Changing an antibody's interface with an SCP2 domain

The target is an insect protein with an SCP2 domain, a fold known for holding lipids. The site considered here is mostly helical, with hydrophobic side chains from helices and strands alongside polar and charged loops.

Target sequence: MGLQSDAVFGAIKDRVDGEPAKAKSVNGVFVYKITENGKVVKEWTLDLKNAKVYEGAPQSGTKADTTLTVGDADFVDIALGKINPQVAFMKGKLKITGNIMLTQKLVPFLKTDAKL

The binder is an antibody Fv with a heavy chain (HC) and a light chain (LC).

Starting sequences: VH: QVQLVESGGGVVRPGRSLRLSCAASGFTFRDSFMNWVRQAPGKGLEWVAYITIMSPSTYYRDSVKGRFTISRDDSKNTLYLQMNSLRTEDTAVYYCARRPNLLLVLLFGSPPLDVWGLGTTVTVSS VL: DIVMTQSPLSLSVTPGEPASISCRSSQSLSFFGLPSELDWYLQKPGHSPQLLIYLQSRLESGVPDRFSGSGSGTEYTLKISRVEAEDVGVYYCMQRMFNPPTFGQGTKLEIK

Predicted complex (target, then binder):
């Protein structure tokens, strides 16, 4: 049924849908594999090249740049700021493959957007 | 203009309470993690607490846990710090500061404390 | 808690000359070559702190390019290529990778 992370991905989707040009500036495709009891139970694709967020693996013709594997509760803790994601990786709670460095393109962009 | 303005400081005796407010304007307050940072007279900066977004979580430095409560009212664009059981070592200028949340929930590259208020002074003395 | 140790705690610089401030963390802040969550703040006399550099080396908007940051692991450095009178104040490093976030003790910069 519903995972705790579903609400977080819903919020992410709303933000991407609301500001598609900003999402496209990241120019990357991220796949999140959400686990329960060590088993992948759901996947989400953040196709920021096309400003799309959807459940499931990347659609035909789209290649993931970064794949992240994390437990449902741990993902929510990271998204809500309870755990630093780098610390979560060091403790084995978060597994990452592909282009980690791509996430650095957002920080200056988000700070510029925060000024109204 | 992005702006943070603190208020509610004062002179109180040990054991008393104060409530600090931080009024925010010029940005989407509900999307930012908010922080309190303090500076005792002649001393350096010391992080006190922060509060996240949505169904927020709160975090405190050990020396204030159980005595201070950080909260936010997104409808009023206001951050609060309820300070109970004040001690002389709580004497400081208290700053609010924001850390904008990422527009997208990405695991790395979070923003810094990019906007600070002017500070409000709390003096705890017998 | 992560201890951030700055050195020197005070320095006096002739205008136009360089300055360097170091910051050491009690644990590594490095992660897969990603920029460290290590920021630098300046508090000018009588003012609240202001952000100068974030993620170890990125300049905040409006900060002159004579400021630069570098480092990795446990060692981080803020450099000013040519000190100006407006650079006077106390410089703080801060880490935000580990809870609780922690500041260094500060480095006071003065003009000779």
């Amino acid at each position: 049924m519903g995972l705790q992370s579903d609400a977080v991905f819903g919020a992410i989707k709303d933000r991407v849908d609301g500001e598609p040009a900003k999402a496209k500036s990241v120019n990357g495709v991220f796949v999140y594999k959400i686990t329960e009891n060590g088993k992948v139970v759901k996947e989400w694709t953040l196709d920021l090249k096309n400003a799309k967020v959807y459940e499931g693996a990347p659609q035909s013709g789209t290649k993931a740049d970064t794949t992240l594997t994390v437990g449902d509760a741990d993902f929510v803790d990271i998204a809500l700021g309870k755990i630093n994601p780098q610390v979560a990786f060091m403790k084995g709670k978060l597994k990452i493959t592909g282009n980690i460095m791509l996430t650095q393109k957002l920080v200056p962009f988000l700070k510029t957007d925060a000024k109204l | 203009q992005v702006q943070l303005v603190e208020s509610g400081g004062g002179v109180v005796r040990p054991g008393r309470s104060l409530r600090l407010s931080c009024a925010a304007s010029g940005f989407t307050f509900r999307d930012s993690f908010m922080n309190w940072v303090r500076q005792a007279p002649g001393k350096g900066l010391e992080w006190v607490a922060y509060i996240t977004i949505m169904s927020p979580s709160t975090y405190y430095r050990d020396s204030v846990k159980g005595r201070f409560t950080i909260s936010r009212d997104d409808s009023k664009n206001t951050l609060y710090l309820q300070m109970n059981s004040l001690r002389t070592e709580d004497t400081a200028v208290y700053y609010c500061a924001r850390r904008p949340n990422l527009l997208l929930v990405l695991l790395f590259g979070s923003p810094p404390l990019d906007v600070w208020g002017l500070g409000t002074t709390v003096t705890v003395s017998s | 808690d992560i201890v951030m140790t700055q050195s020197p705690l005070s320095l006096s610089v002739t205008p136009g000359e360089p300055a360097s401030i170091s910051c050491r963390s009690s644990q590594s802040l490095s992660f897969f070559g990603l920029p460290s969550e290590l920021d630098w703040y300046l508090q000018k006399p009588g003012h609240s702190p202001q952000l100068l550099i974030y993620l170890q080396s990125r300049l905040e908007s409006g900060v002159p390019d004579r400021f630069s940051g570098s480092g990795s692991g446990t060692e981080y450095t803020l450099k000013i290529s040519r000190v100006e009178a407006e650079d006077v104040g106390v410089y703080y490093c801060m880490q935000r990778m580990f809870n609780p976030p922690t500041f260094g003790q500060g480095t006071k910069l003065e003009i000779k």

All structures and binding outcomes here come from a model's predictions, and none has been measured experimentally. Numbering runs sequentially along each chain. Binder residues carry HC or LC, and unprefixed residues belong to the target. Each step alters the template, the best design so far, and its changes carry forward only if they improve on it.

The first step combines HC G26F and LC R58Q. The starting design cannot be placed reliably on the target, so the old contacts are unknown. Computed binding stays about level. The placement remains uncertain, leaving no contacts to interpret.

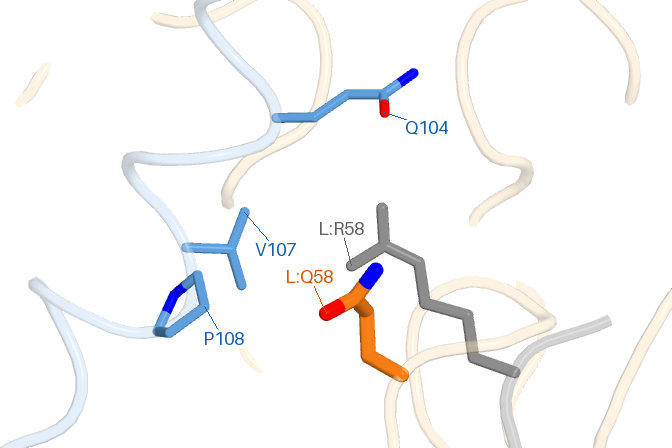
LC R58Q near Q104, V107 and P108, with the old side chain in gray, the new one in orange and target residues in blue. The close-ups each come from a single predicted structure, whose polar contacts are dashed; the text goes by what most predictions agree on, which may be fewer bonds.

Next come LC F31Y and LC L34V in CDR-L1, again with no known partners. The pair performs much like the template in silico. Adding a hydroxyl and shortening a leucine still yields no dependable binding mode.

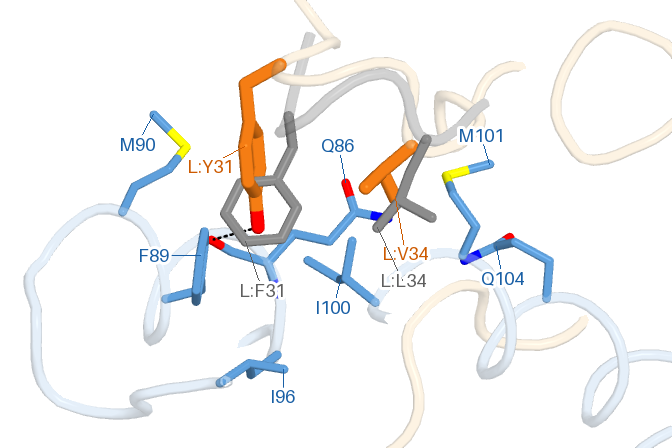
LC F31Y and LC L34V beside Q86, F89, M90 and I100.

HC G109A adds a methyl group in CDR-H3, where the glycine's contacts are likewise unknown. Computed binding goes up, and this becomes the template. The antibody now has a defined placement, although the alanine only grazes P85. Since alanine restricts the backbone more than glycine, it may help by steadying the loop.

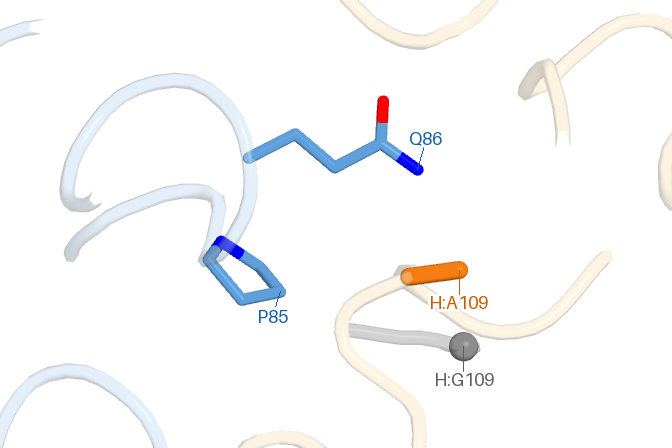
HC G109A near P85 and Q86, with the old binder superimposed on the new pose.

The following step pairs HC I53L with HC F108L. The isoleucine rests against L80, while the phenylalanine sits among L68, L94, I96 and T103 and hydrogen-bonds through its backbone to Q86. The pair outperforms the template in silico, and both changes stay. HC L53 still meets L80, HC L108 retains Q86, I96 and T103, and LC M97 gains M90. Leucine may fit the hydrophobic pocket more comfortably than a ring, but neither change can be credited alone.

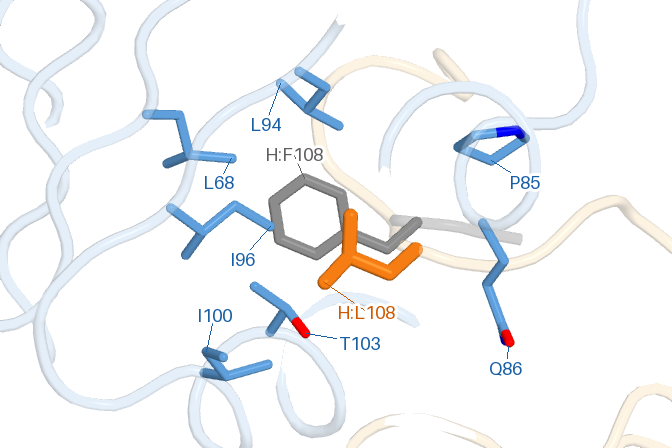
HC F108L among L68, L94, I96 and T103.

LC P35L and LC L55V replace a proline that touches Q104 and makes a backbone hydrogen bond to Q86, and a leucine that lies against V107. Computed binding goes down. LC L35 adds a backbone bond to Q104 and CDR-H3 gains some packing, but LC V55 has no lasting contact. Losing hydrophobic cover on V107 is a plausible cause, though the proline replacement could contribute.

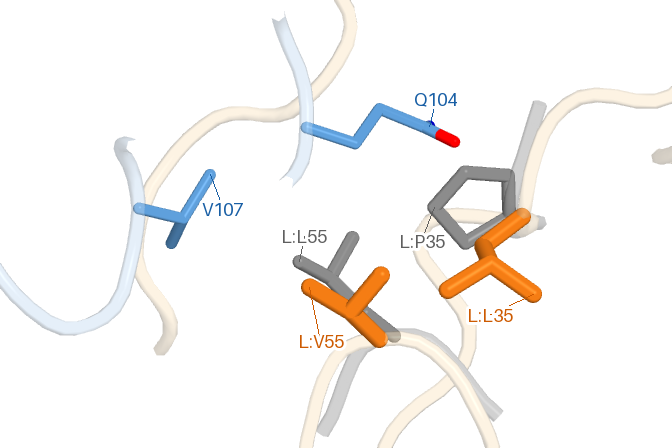
LC P35L and LC L55V with Q104 and V107.

HC L108W puts the largest side chain in place of the leucine touching I96 and T103. It underperforms in silico by a wide margin. The tryptophan keeps those partners and the Q86 bond and also reaches L68 and L94, with further contacts appearing elsewhere. These gains do not explain the loss, which may reflect crowding or loop strain.

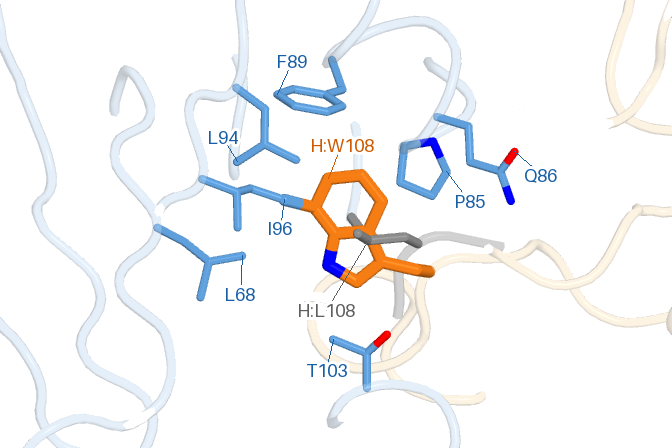
HC L108W surrounded by L68, F89, L94, I96 and T103.

LC L34D and LC R96E introduce acids where leucine leans on Q86 and I100 and arginine brushes N84. Computed binding drops sharply. The antibody no longer has a reliable placement. Burying a carboxylate beside I100 would be costly, but the charge reversal in CDR-L3 may matter too.

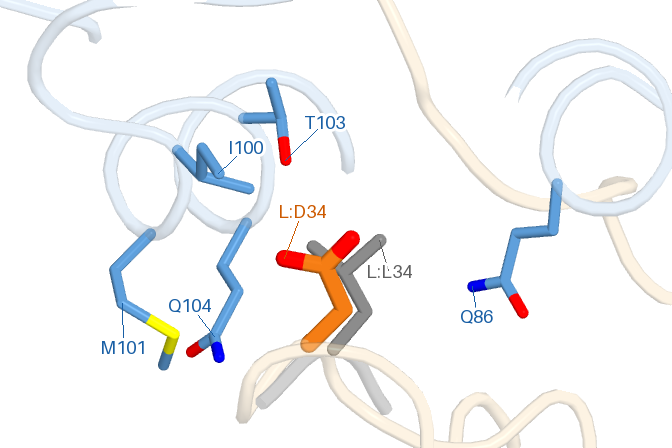
LC L34D near Q86, I100 and Q104.

In CDR-H1, HC F33M replaces a ring lying against L80 and G81. The result is about even in silico. Methionine makes only faint contact with both, suggesting that close packing here is dispensable.

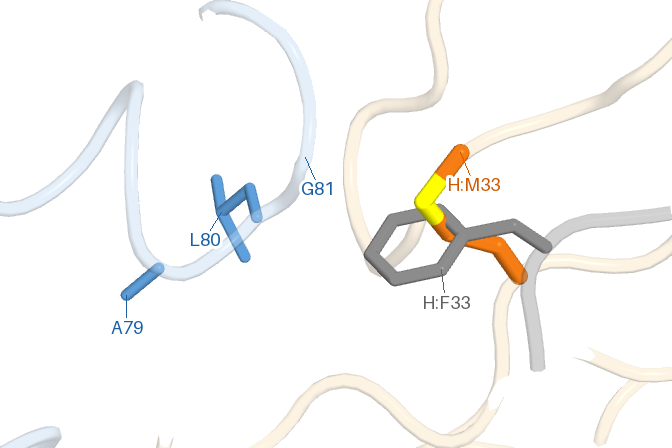
HC F33M beside A79, L80 and G81.

HC Y59Q changes a CDR-H2 tyrosine that just reaches K82. Computed binding holds steady, so the template stands. Glutamine finds no regular partner, and there was probably little to lose.

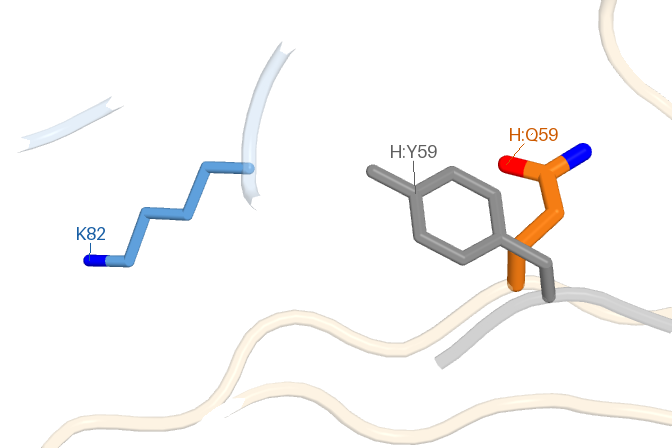
HC Y59Q with K82.

LC P35K revisits the proline at Q86 and Q104, together with LC M97L at a methionine touching Q86 and M90. The variant roughly matches the template in silico. Both new residues keep the old partners, and backbone bonds to Q104 appear, while LC R58 loses V107. Proline therefore seems inessential, which hints that LC L55V caused the earlier decline.

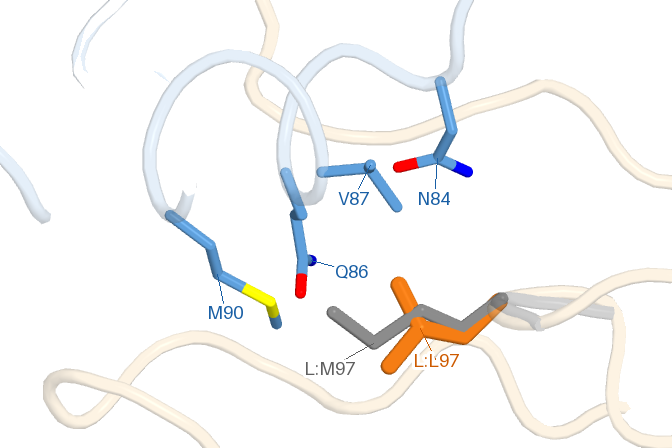
LC M97L near N84, Q86, V87 and M90.

HC S55Y and HC L108T alter a serine whose backbone bonds to K82 and the leucine against I96 and T103. Together they underperform heavily in silico. Tyrosine only skims K82, threonine keeps Q86 and I96 but loses T103, and HC V105 parts from I78. A small polar residue probably fills the pocket poorly, although the lost K82 bond may share the blame.

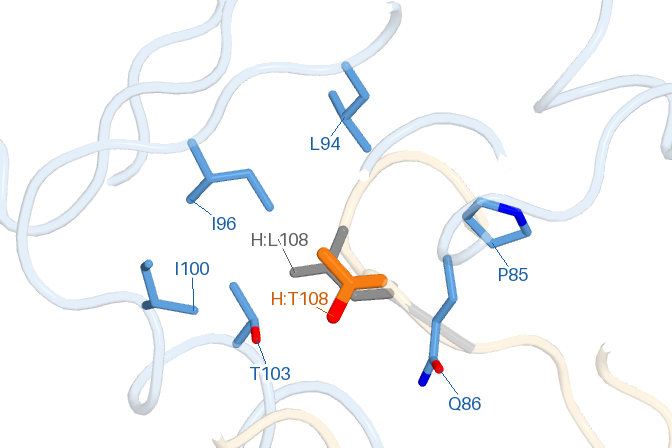
HC L108T with Q86, I96 and T103.

HC T52Q and LC L34F enlarge a threonine resting on G81 and the leucine at Q86 and I100. Computed binding falls. Glutamine bonds to the G81 backbone and reaches K82, and phenylalanine adds F89, but HC S55 loses its bond to K82. The added bulk may displace neighbours, though the contacts leave the cause unclear.

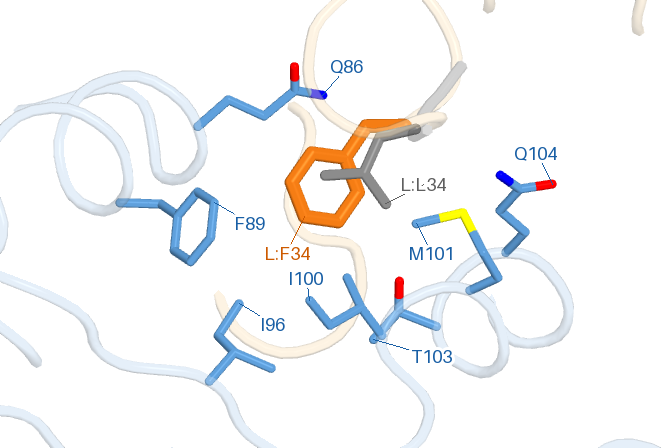
LC L34F among Q86, F89 and I100.

HC S57W and LC E60I replace a serine lightly touching K82 and a glutamate salt-bridged to K111. Little changes in computed binding. Tryptophan settles against K82, while the salt bridge and backbone bonds to K82 and Q86 disappear. New packing may offset those losses, or they may be minor.

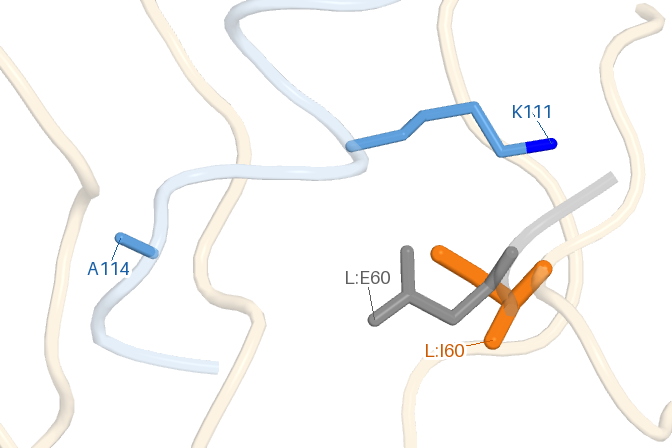
LC E60I near K111 and A114.

HC S57A changes the same serine by K82, alongside LC Y54W at a framework tyrosine lying against V107 and K111. This pair outperforms in silico and becomes the template. Alanine remains marginal at K82, and tryptophan keeps both partners. HC L103 takes over from HC L107 at L110, and LC P35 loses its Q86 bond. The broader ring may better cover the valine and the lysine's aliphatic stem, but its effect is not isolated.

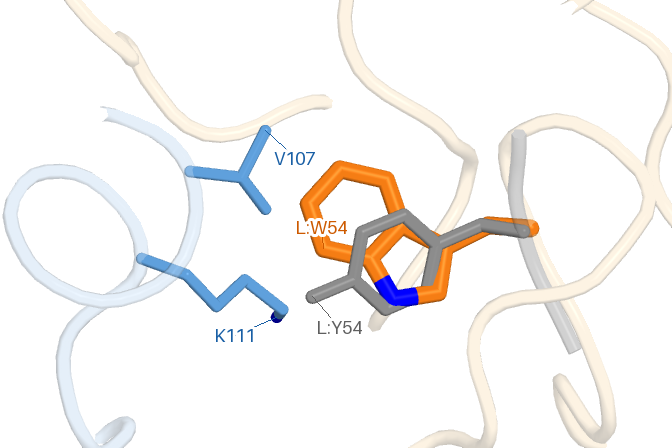
LC Y54W with V107 and K111.

HC D114Y and LC R58V remove two charges. The aspartate forms a salt bridge with K111, and the arginine bonds to the Q104 backbone while touching V107. Computed binding goes down steeply. Tyrosine meets the target's A114 and valine keeps V107, but both polar links vanish, as do CDR-H3 contacts with P85, Q104 and K111. One or both charged residues probably help position the interface.

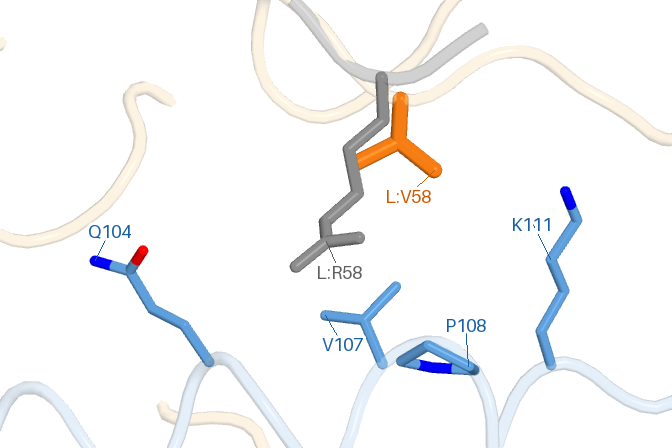
LC R58V beside Q104, V107, P108 and K111.

HC P56A replaces a CDR-H2 proline that has no consistent target contact. The alanine outperforms it in silico and is kept. It lies against K82, and HC R98 gains a salt bridge to D113, while HC T52 loses G81 and HC L107 loses V107. Removing the proline's constraint may let the loop settle around K82.

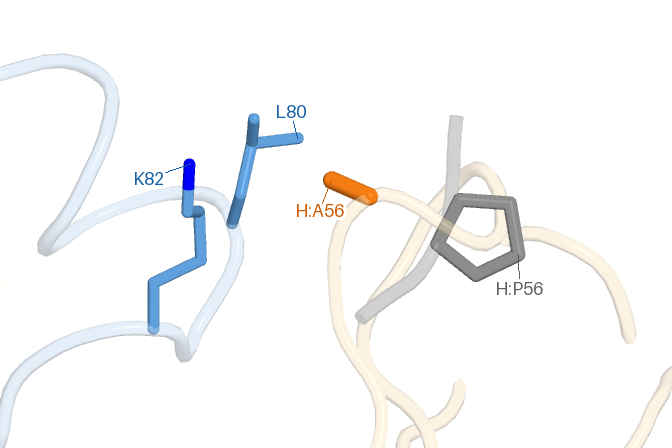
HC P56A near L80 and K82.

The best design carries HC I53L, HC P56A, HC S57A, HC F108L, HC G109A and LC Y54W. It far outperforms the start in silico, and its interface is predicted with confidence.

Final sequences: VH: QVQLVESGGGVVRPGRSLRLSCAASGFTFRDSFMNWVRQAPGKGLEWVAYITLMSAATYYRDSVKGRFTISRDDSKNTLYLQMNSLRTEDTAVYYCARRPNLLLVLLLASPPLDVWGLGTTVTVSS VL: DIVMTQSPLSLSVTPGEPASISCRSSQSLSFFGLPSELDWYLQKPGHSPQLLIWLQSRLESGVPDRFSGSGSGTEYTLKISRVEAEDVGVYYCMQRMFNPPTFGQGTKLEIK

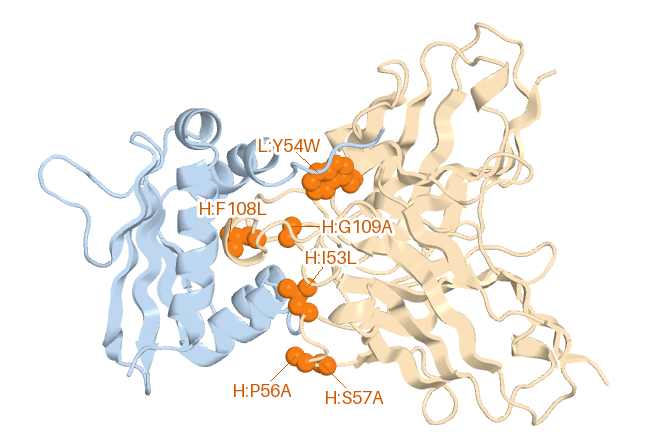
The final complex, with the target in pale blue, the binder in pale orange and side chains that differ from the start as orange spheres.

For this target, the predictions favor a hydrophobic CDR-H3, with leucines and valine from HC L102 to HC L108 meeting residues such as I12, F75, L68 and L110. Leucine does best among those tried at HC 108, and alanine beats glycine at HC 109. CDR-H2 covers L80 to K82, with alanine preferred to proline at HC 56. Aromatic LC F31, LC F32 and LC F98 gather around M90, LC L34 meets I100, and LC W54 covers V107 and K111. Charged HC D114, HC R98 and LC R58 supply polar links to K111, D113 and Q104.

The predictions argue most directly against tryptophan at HC 108. Paired changes also caution against threonine there, acids at LC 34 and LC 96, extra bulk at HC 52 and LC 34, shortening LC L55, and removing HC D114 and LC R58 together. They favor side chains that suit the space and chemistry available, since extra contacts alone often fail to raise computed binding.